Biochemist: The target is an HNH endonuclease from Clostridium: MSKKNESCYWCGKDATSREHVPPKCLFPEDKDIKVVIDINFRKNLITVPSCDEHNLSKSNNDEYLMACMAAVVGNNDIAYIHTRTKLSRSVRRNPNLFKIIREGNIKIKNYNYPVAIAEVNTYRLSYSFEAIARAIYYYECTEQFKGKCSVWIPFFRKEMNDIGKQMLDLLQNEINQERRKWILKGENPDIFKYQLGNKDGFGSRILVMNFYNI

The starting minibinder is: MRFFVPPETFVFFRSDDFDDRDDRDDRDDFLISELAFLYLGFKKARNDPFSDRDREWARMLIPPEYRPLFR

Predicted structure:
Amino acid sequence: MSKKNESCYWCGKDATSREHVPPKCLFPEDKDIKVVIDINFRKNLITVPSCDEHNLSKSNNDEYLMACMAAVVGNNDIAYIHTRTKLSRSVRRNPNLFKIIREGNIKIKNYNYPVAIAEVNTYRLSYSFEAIARAIYYYECTEQFKGKCSVWIPFFRKEMNDIGKQMLDLLQNEINQERRKWILKGENPDIFKYQLGNKDGFGSRILVMNFYNI
Amino acid sequence: MRFFVPPETFVFFRSDDFDDRDDRDDRDDFLISELAFLYLGFKKARNDPFSDRDREWARMLIPPEYRPLFR
Repeated sequence: MSKKNESCYWCGKDATSREHVPPKCLFPEDKDIKVVIDINFRKNLITVPSCDEHNLSKSNNDEYLMACMAAVVGNNDIAYIHTRTKLSRSVRRNPNLFKIIREGNIKIKNYNYPVAIAEVNTYRLSYSFEAIARAIYYYECTEQFKGKCSVWIPFFRKEMNDIGKQMLDLLQNEINQERRKWILKGENPDIFKYQLGNKDGFGSRILVMNFYNI
Repeated sequence: MRFFVPPETFVFFRSDDFDDRDDRDDRDDFLISELAFLYLGFKKARNDPFSDRDREWARMLIPPEYRPLFR
């Protein structure tokens, strides 16, 4: 662990730690997964230098992120195992980790799945996604991104007006076309993978992140 | 209110040209403006000519100070 004279990935102040990107808790522990899948999902994780303020684990934001990403209906088998093991332990320790609005069941291909509808704190998620994005930029570009970031999480947003929906559709089409050229990265792609795009015609860049093959 | 398979998460690293708009981070107008800016930026990077509709989007959604970028 070498963090001497390293600068925080986000703000450039002196680093006090190296942080896993995304947070380590998103990756299954051997004790939970090895009996089903003989793979170590915690090898070769990305780390970046961080100050205390931009630590990805601050205020348990890492557990909140894990809860929001791993528990989504339609995630992969690894996320399902993770929710039944590590996330379940986290919920037992903190029953208020989610604010459940409603519970029920959904039937998919003749199987009943228990589901919950939860209130999501989009500010906490946006902060975590920005931190991860800035850390990935630092890792990929070997420099701090010094500009402003905007986080877009379409499925957690208020309904947009018709103009906004049109813009989102148009932008999604452009991203889908251009990302065919972008390198897909992630040492553990069933848990986390990403594509960092090239600068567009106005100098902006986009990072696409995927958790648990959603 | 169910979670269907959600789309991926996107993070936009804003260009210096658009960066000064951060003070309005709680407005839906800014989000739509940013989406339009990104859409038009991808078209420009591909040398895909702006249509009349694209220019209408720029006029309606992009702040006037950025207008020279859409000639």

How does it sit?

Structural biologist: Structures and outcomes here are all computed, not measured. Residues I mention up to 71 are the binder's, and higher numbers are the target's. The binder's strand, Thr9 to Phe13, pairs with target strands on both sides, around Trp152 and Leu207. Its second helix lies against the target helix bearing Met167 and Leu171 and reaches the Phe202 loop. Each trial modifies the best design so far, the parent.

Biochemist: What do Phe10Val and Ser15Arg do?

Structural biologist: Predicted binding is reduced. Valine keeps Trp152 but gives up the ring's contacts with Gln172, Ile175, Ile206 and Val208, probably leaving that pocket underfilled. Arg15 also loses a hydrogen bond to Ser204. The parent stays.

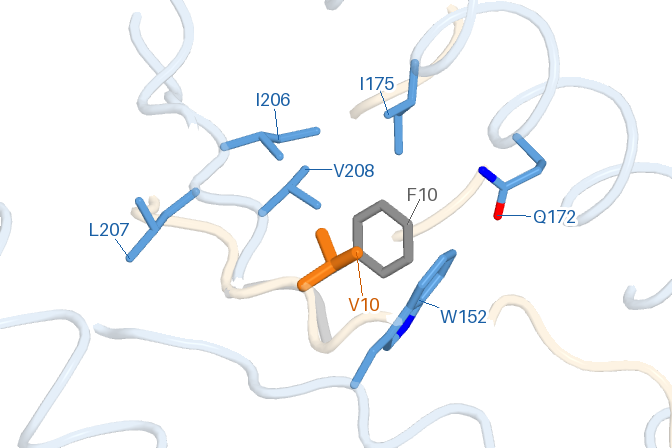
Phe10Val near Trp152, Ile175 and Val208, with the old side chain gray, the new one orange and target residues blue. The close-ups each come from a single predicted structure, whose polar contacts are dashed; the text goes by what most predictions agree on, which may be fewer bonds.

Biochemist: And Val11Thr with Lys44Asn?

Structural biologist: Predicted affinity is much lower, so both are dropped. Threonine resembles valine in shape but loses Cys149 and Val151, perhaps because its hydroxyl suits this nonpolar site poorly. Asn44 keeps lysine's contacts and adds a hydrogen bond to Gly201's backbone.

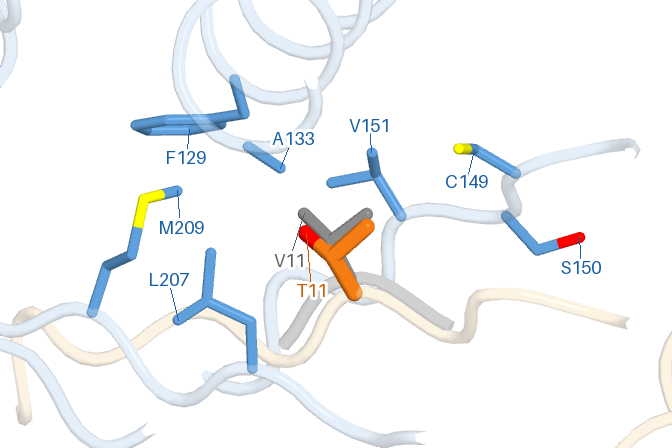
Val11Thr with Ala133, Cys149 and Val151.

Biochemist: What about Pro6Lys and Leu35Phe?

Structural biologist: Predicted binding is greatly improved, making this the new parent. Lys6 leaves Ile214 but keeps Val72 and Phe155, and hydrogen-bonds to Asn75 and Phe211's backbone. Phe35 retains leucine's contacts with Met160, Met167, Leu168 and Leu171 while also reaching Trp152, plausibly filling that hydrophobic patch better. Either swap could be responsible.

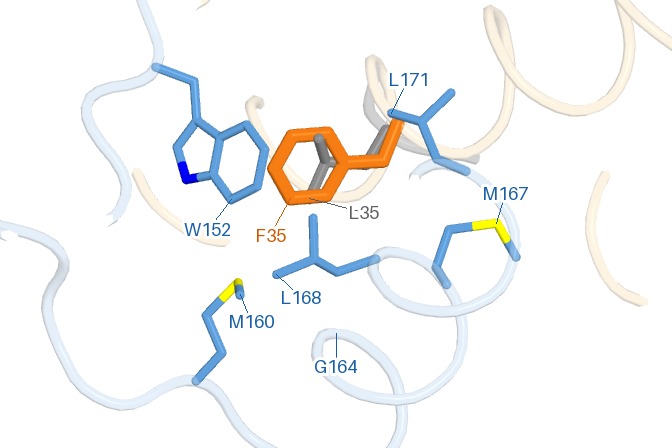
Leu35Phe among Trp152, Met160, Met167 and Leu171.

Biochemist: How do Phe10Ile and Lys44Glu fare?

Structural biologist: The calculation strongly disfavors them, and neither is kept. Isoleucine holds Trp152 but loses Pro154, Ile175 and Val208, so being hydrophobic seems insufficient here. Glu44 still lies against Gly201 and Phe202, though its reversed charge may matter too.

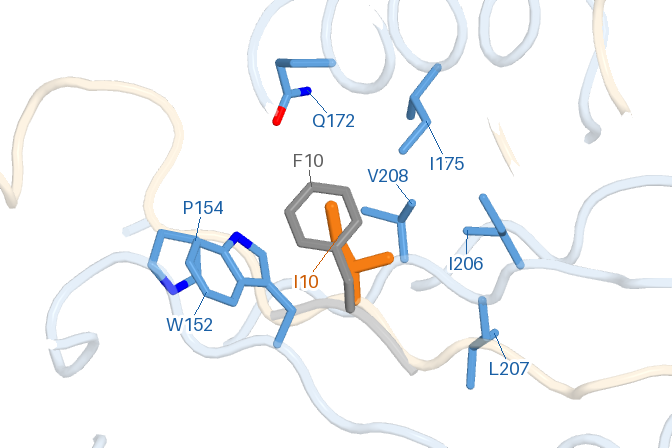
Phe10Ile beside Trp152, Pro154, Ile175 and Val208.

Biochemist: Leu40Lys and Arg46Asn?

Structural biologist: This is expected to be a far weaker binder, and the parent stands. Leu40 only grazed Phe202, while Arg46 formed a salt bridge with Glu174 that neutral asparagine cannot replace. The variant has no reliably predicted placement, so the cause is uncertain.

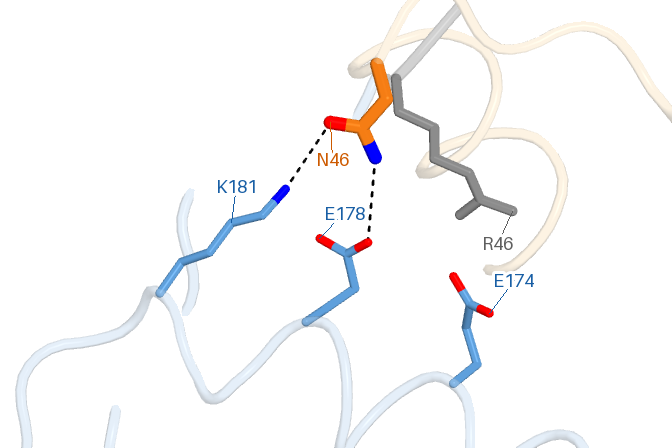
Arg46Asn near Glu174 and Glu178.

Biochemist: What happens with Val11Leu and Gly41Asp?

Structural biologist: Predicted binding is sharply reduced, so both are discarded. Again the complex is too uncertain to read contacts from. Leucine might crowd valine's niche among Phe129, Ala133, Cys149 and Val151, or aspartate might obstruct Gly41's close backbone hydrogen bond with Gly201.

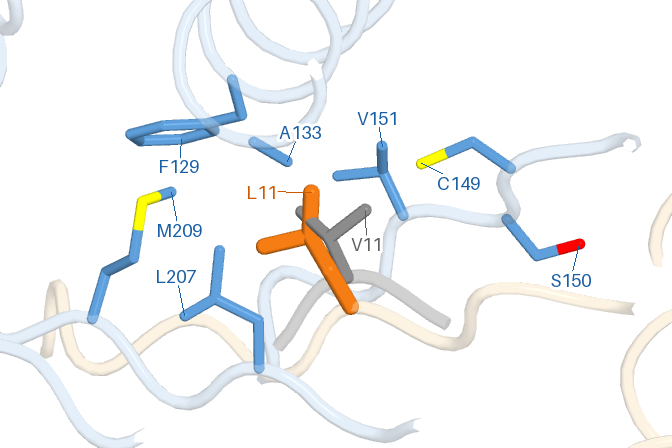
Val11Leu amid Phe129, Ala133, Cys149 and Val151.

Biochemist: And Val11Ala with Phe50Leu?

Structural biologist: Predicted affinity is lower, and the parent remains. Alanine preserves the backbone bond to Leu207 but none of valine's packing, presumably leaving a cavity. Position 50 loses only a glancing touch on Phe202.

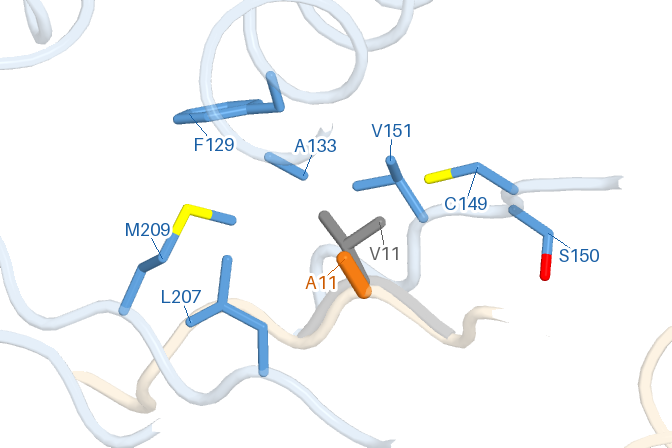
Val11Ala with Ala133, Val151 and Leu207.

Biochemist: What do Phe10Tyr and Ser15Phe give?

Structural biologist: Predicted binding is essentially unchanged, so they aren't adopted. Tyrosine preserves the ring's packing and adds a hydrogen bond to Gln172. Phe15 trades serine's side-chain hydrogen bonds for packing along Phe202 to Ser204. Gains and losses may cancel.

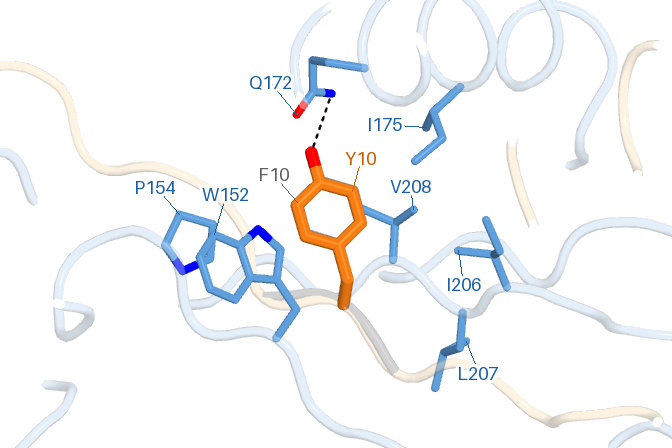
Phe10Tyr near Trp152, Gln172 and Ile175.

Biochemist: How about Glu8Ile and Leu40Met?

Structural biologist: The pair is disfavored by the calculation and set aside. Ile8 still touches Asn210 but loses Val208 and the salt bridge to Arg179. That may cost more than Met40 gains by settling against Phe202.

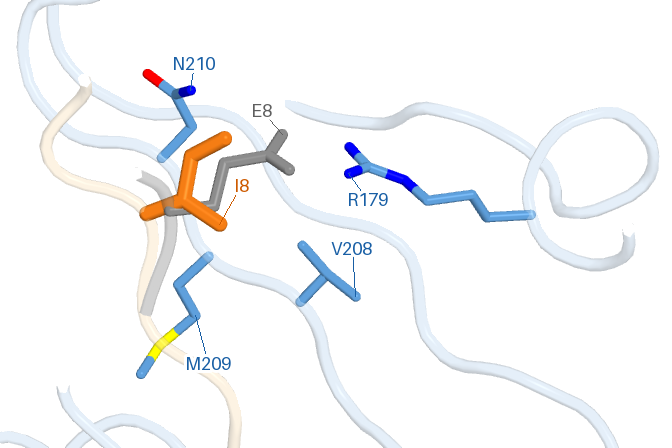
Glu8Ile beside Arg179, Val208 and Asn210.

Biochemist: Phe10His with Ile32Met?

Structural biologist: A weaker binder is expected, so the parent holds. Histidine keeps Trp152, Ile175 and Val208 but misses Pro154, and its smaller, more polar ring may suit the pocket less. Met32 keeps Gly164 and adds Asn161.

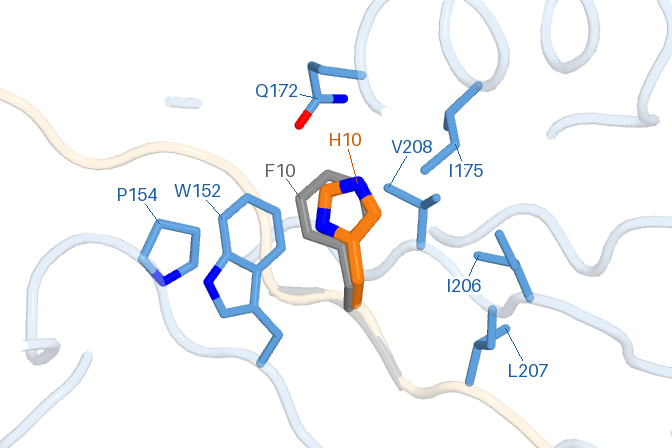
Phe10His with Trp152, Pro154 and Val208.

Biochemist: What comes of Leu31Phe and Glu34Leu?

Structural biologist: Predicted affinity is higher, and this becomes the parent. Leu31 met only Trp152, whereas phenylalanine also spans Val151 and Arg157, and Asp28 gains a salt bridge to Arg157. Position 34 merely brushes Ser150 either way. The broader packing is a plausible cause, though removing Glu34's charge could contribute.

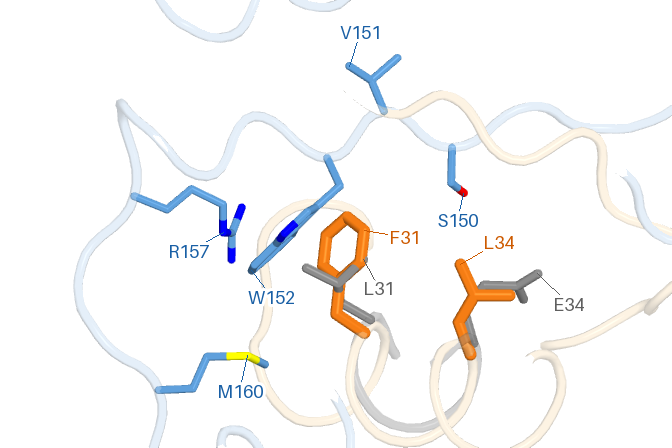
Leu31Phe and Glu34Leu near Ser150, Val151, Trp152 and Arg157.

Biochemist: And Thr9Asp with Arg14Phe?

Structural biologist: Predicted binding is reduced, and neither carries forward. Asp9 loses threonine's packing on Phe129 and Met209 and its backbone bond to Met209. Phe14 loses arginine's hydrogen bonds to Lys148 and Ser150, and Phe10's backbone bond to Trp152 goes too. The strand pairing appears to loosen.

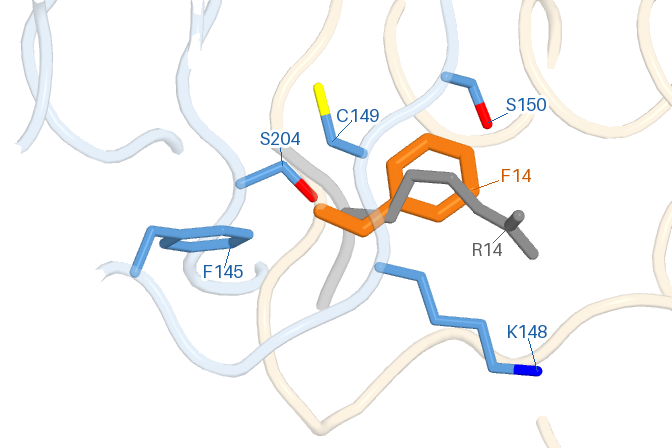
Arg14Phe near Phe145, Lys148 and Ser204.

Biochemist: What if Arg14Phe comes with Pro7Asn?

Structural biologist: Predicted affinity is about the same, so the parent is retained. Here Phe14 keeps the backbone bond to Lys148 and rests on Lys148, Cys149 and Ser150. Asn7 trades Pro154 for Ile214, including a backbone bond. This suggests the previous loss owed more to Asp9, a charge in nonpolar surroundings.

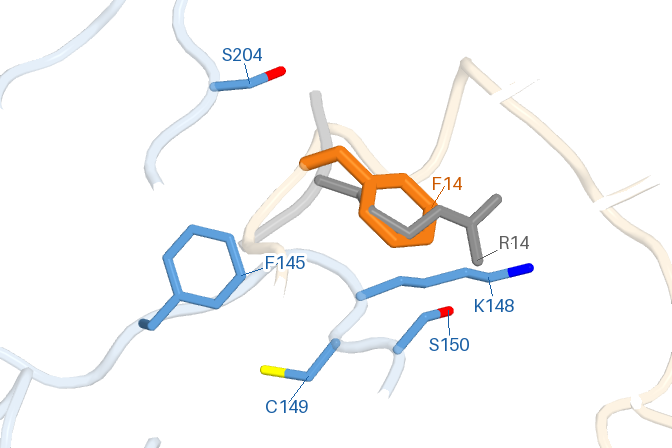
Arg14Phe beside Lys148, Cys149 and Ser150.

Biochemist: Phe10Trp and Ser15Val?

Structural biologist: The calculation has no real preference, and the parent stays. Tryptophan leaves Pro154 but extends to Leu168, Leu171, Gln172 and Ile206, so the pocket seems to accept a larger ring. Val15 loses serine's hydrogen bonds to Phe202 and Ser204, possibly offsetting a gain.

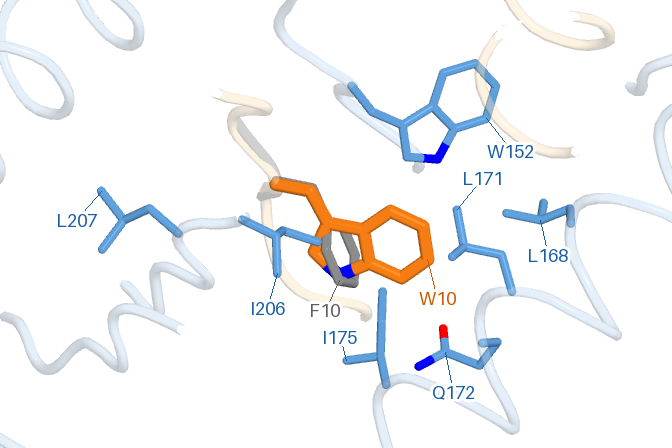
Phe10Trp among Trp152, Leu168, Leu171 and Ile206.

Biochemist: What about Lys43Arg and Ala45Arg?

Structural biologist: They are disfavored by the calculation and dropped. Position 43 hardly reaches Glu174 with either residue. Arg45 keeps alanine's contact with Asp200, adding a salt bridge to Glu178 and a hydrogen bond to Lys199's backbone. Elsewhere Phe35 loses Met167 and Ser15 a bond to Ser204, but the contacts don't clearly explain the result.

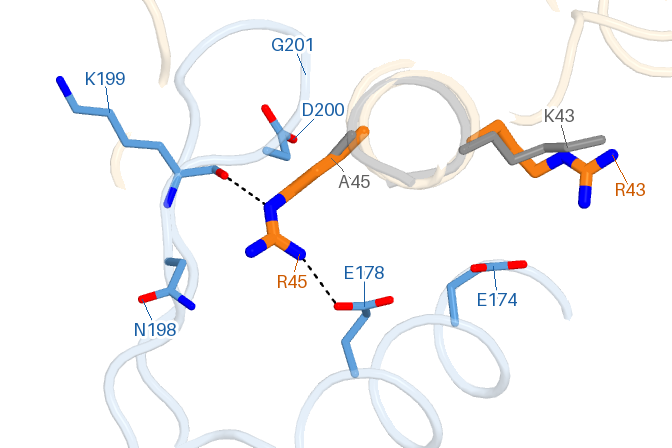
Ala45Arg and Lys43Arg near Glu174, Glu178 and Asp200.

Biochemist: And Asp26Ser with Leu38Met?

Structural biologist: Predicted binding is practically unchanged, so neither is kept. Position 26 bonds to Arg157 through its backbone, which serine does too. Met38 adds Ser204 and Ile206 to leucine's contact with Leu171, while Ala36 and Tyr39 lose Met167.

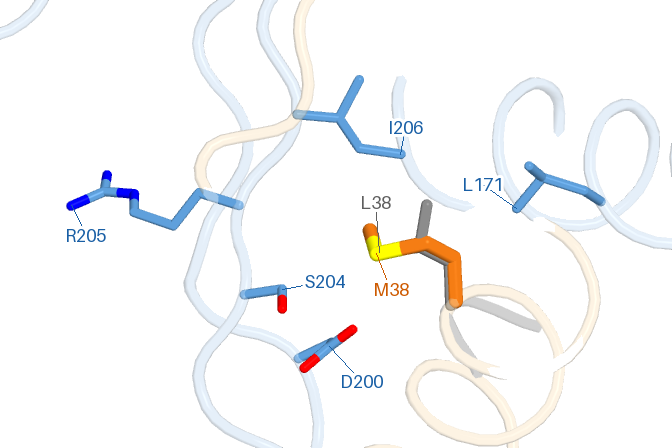
Leu38Met with Leu171, Ser204 and Ile206.

Biochemist: What do Phe37Leu and Leu40Val do?

Structural biologist: Predicted affinity is far lower, leaving the parent in place. Both new residues touch Phe202, as Phe37 did and Leu40 scarcely did, and Phe35 loses Met167. Losing ring-to-ring packing, or valine's poorer fit in a helix, might matter, but the contacts alone don't explain so large a drop.

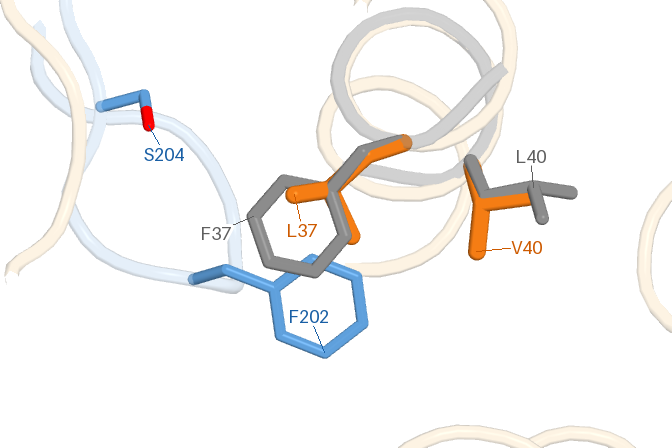
Phe37Leu and Leu40Val near Phe202 and Ser204.

Biochemist: Which design is best overall?

Structural biologist: The one carrying Pro6Lys, Leu31Phe, Glu34Leu and Leu35Phe. It is expected to be a much stronger binder than the start, and its interface is confidently predicted: MRFFVKPETFVFFRSDDFDDRDDRDDRDDFFISLFAFLYLGFKKARNDPFSDRDREWARMLIPPEYRPLFR

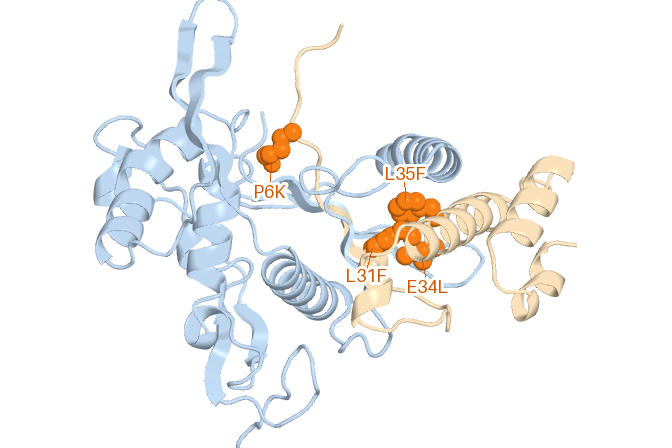
The final complex, with the target pale blue, the binder pale orange and side chains that differ from the start as orange spheres.

Biochemist: So what does this target want?

Structural biologist: Swaps came in pairs, so single-position preferences are inferences. The predictions favor a binder strand paired on both edges, with threonine at 9, a large aromatic at 10 and valine at 11. Phe12 and Phe13 pack alongside, though neither was varied. On the helix, they favor phenylalanines at 31 and 35 around the target's Trp152, which arrived with Leu34 and Lys6 respectively. They also support keeping Phe37 and Gly41 against the Phe202 loop, and Glu8 and Arg46 opposite Arg179 and Glu174.

Positions 14, 15, 26 and 38 appear more tolerant. The calculations argue against aspartate at 9, smaller side chains at 10, and shrinking, enlarging or adding polarity at 11. Extra contacts alone, even new salt bridges, don't guarantee better predicted binding.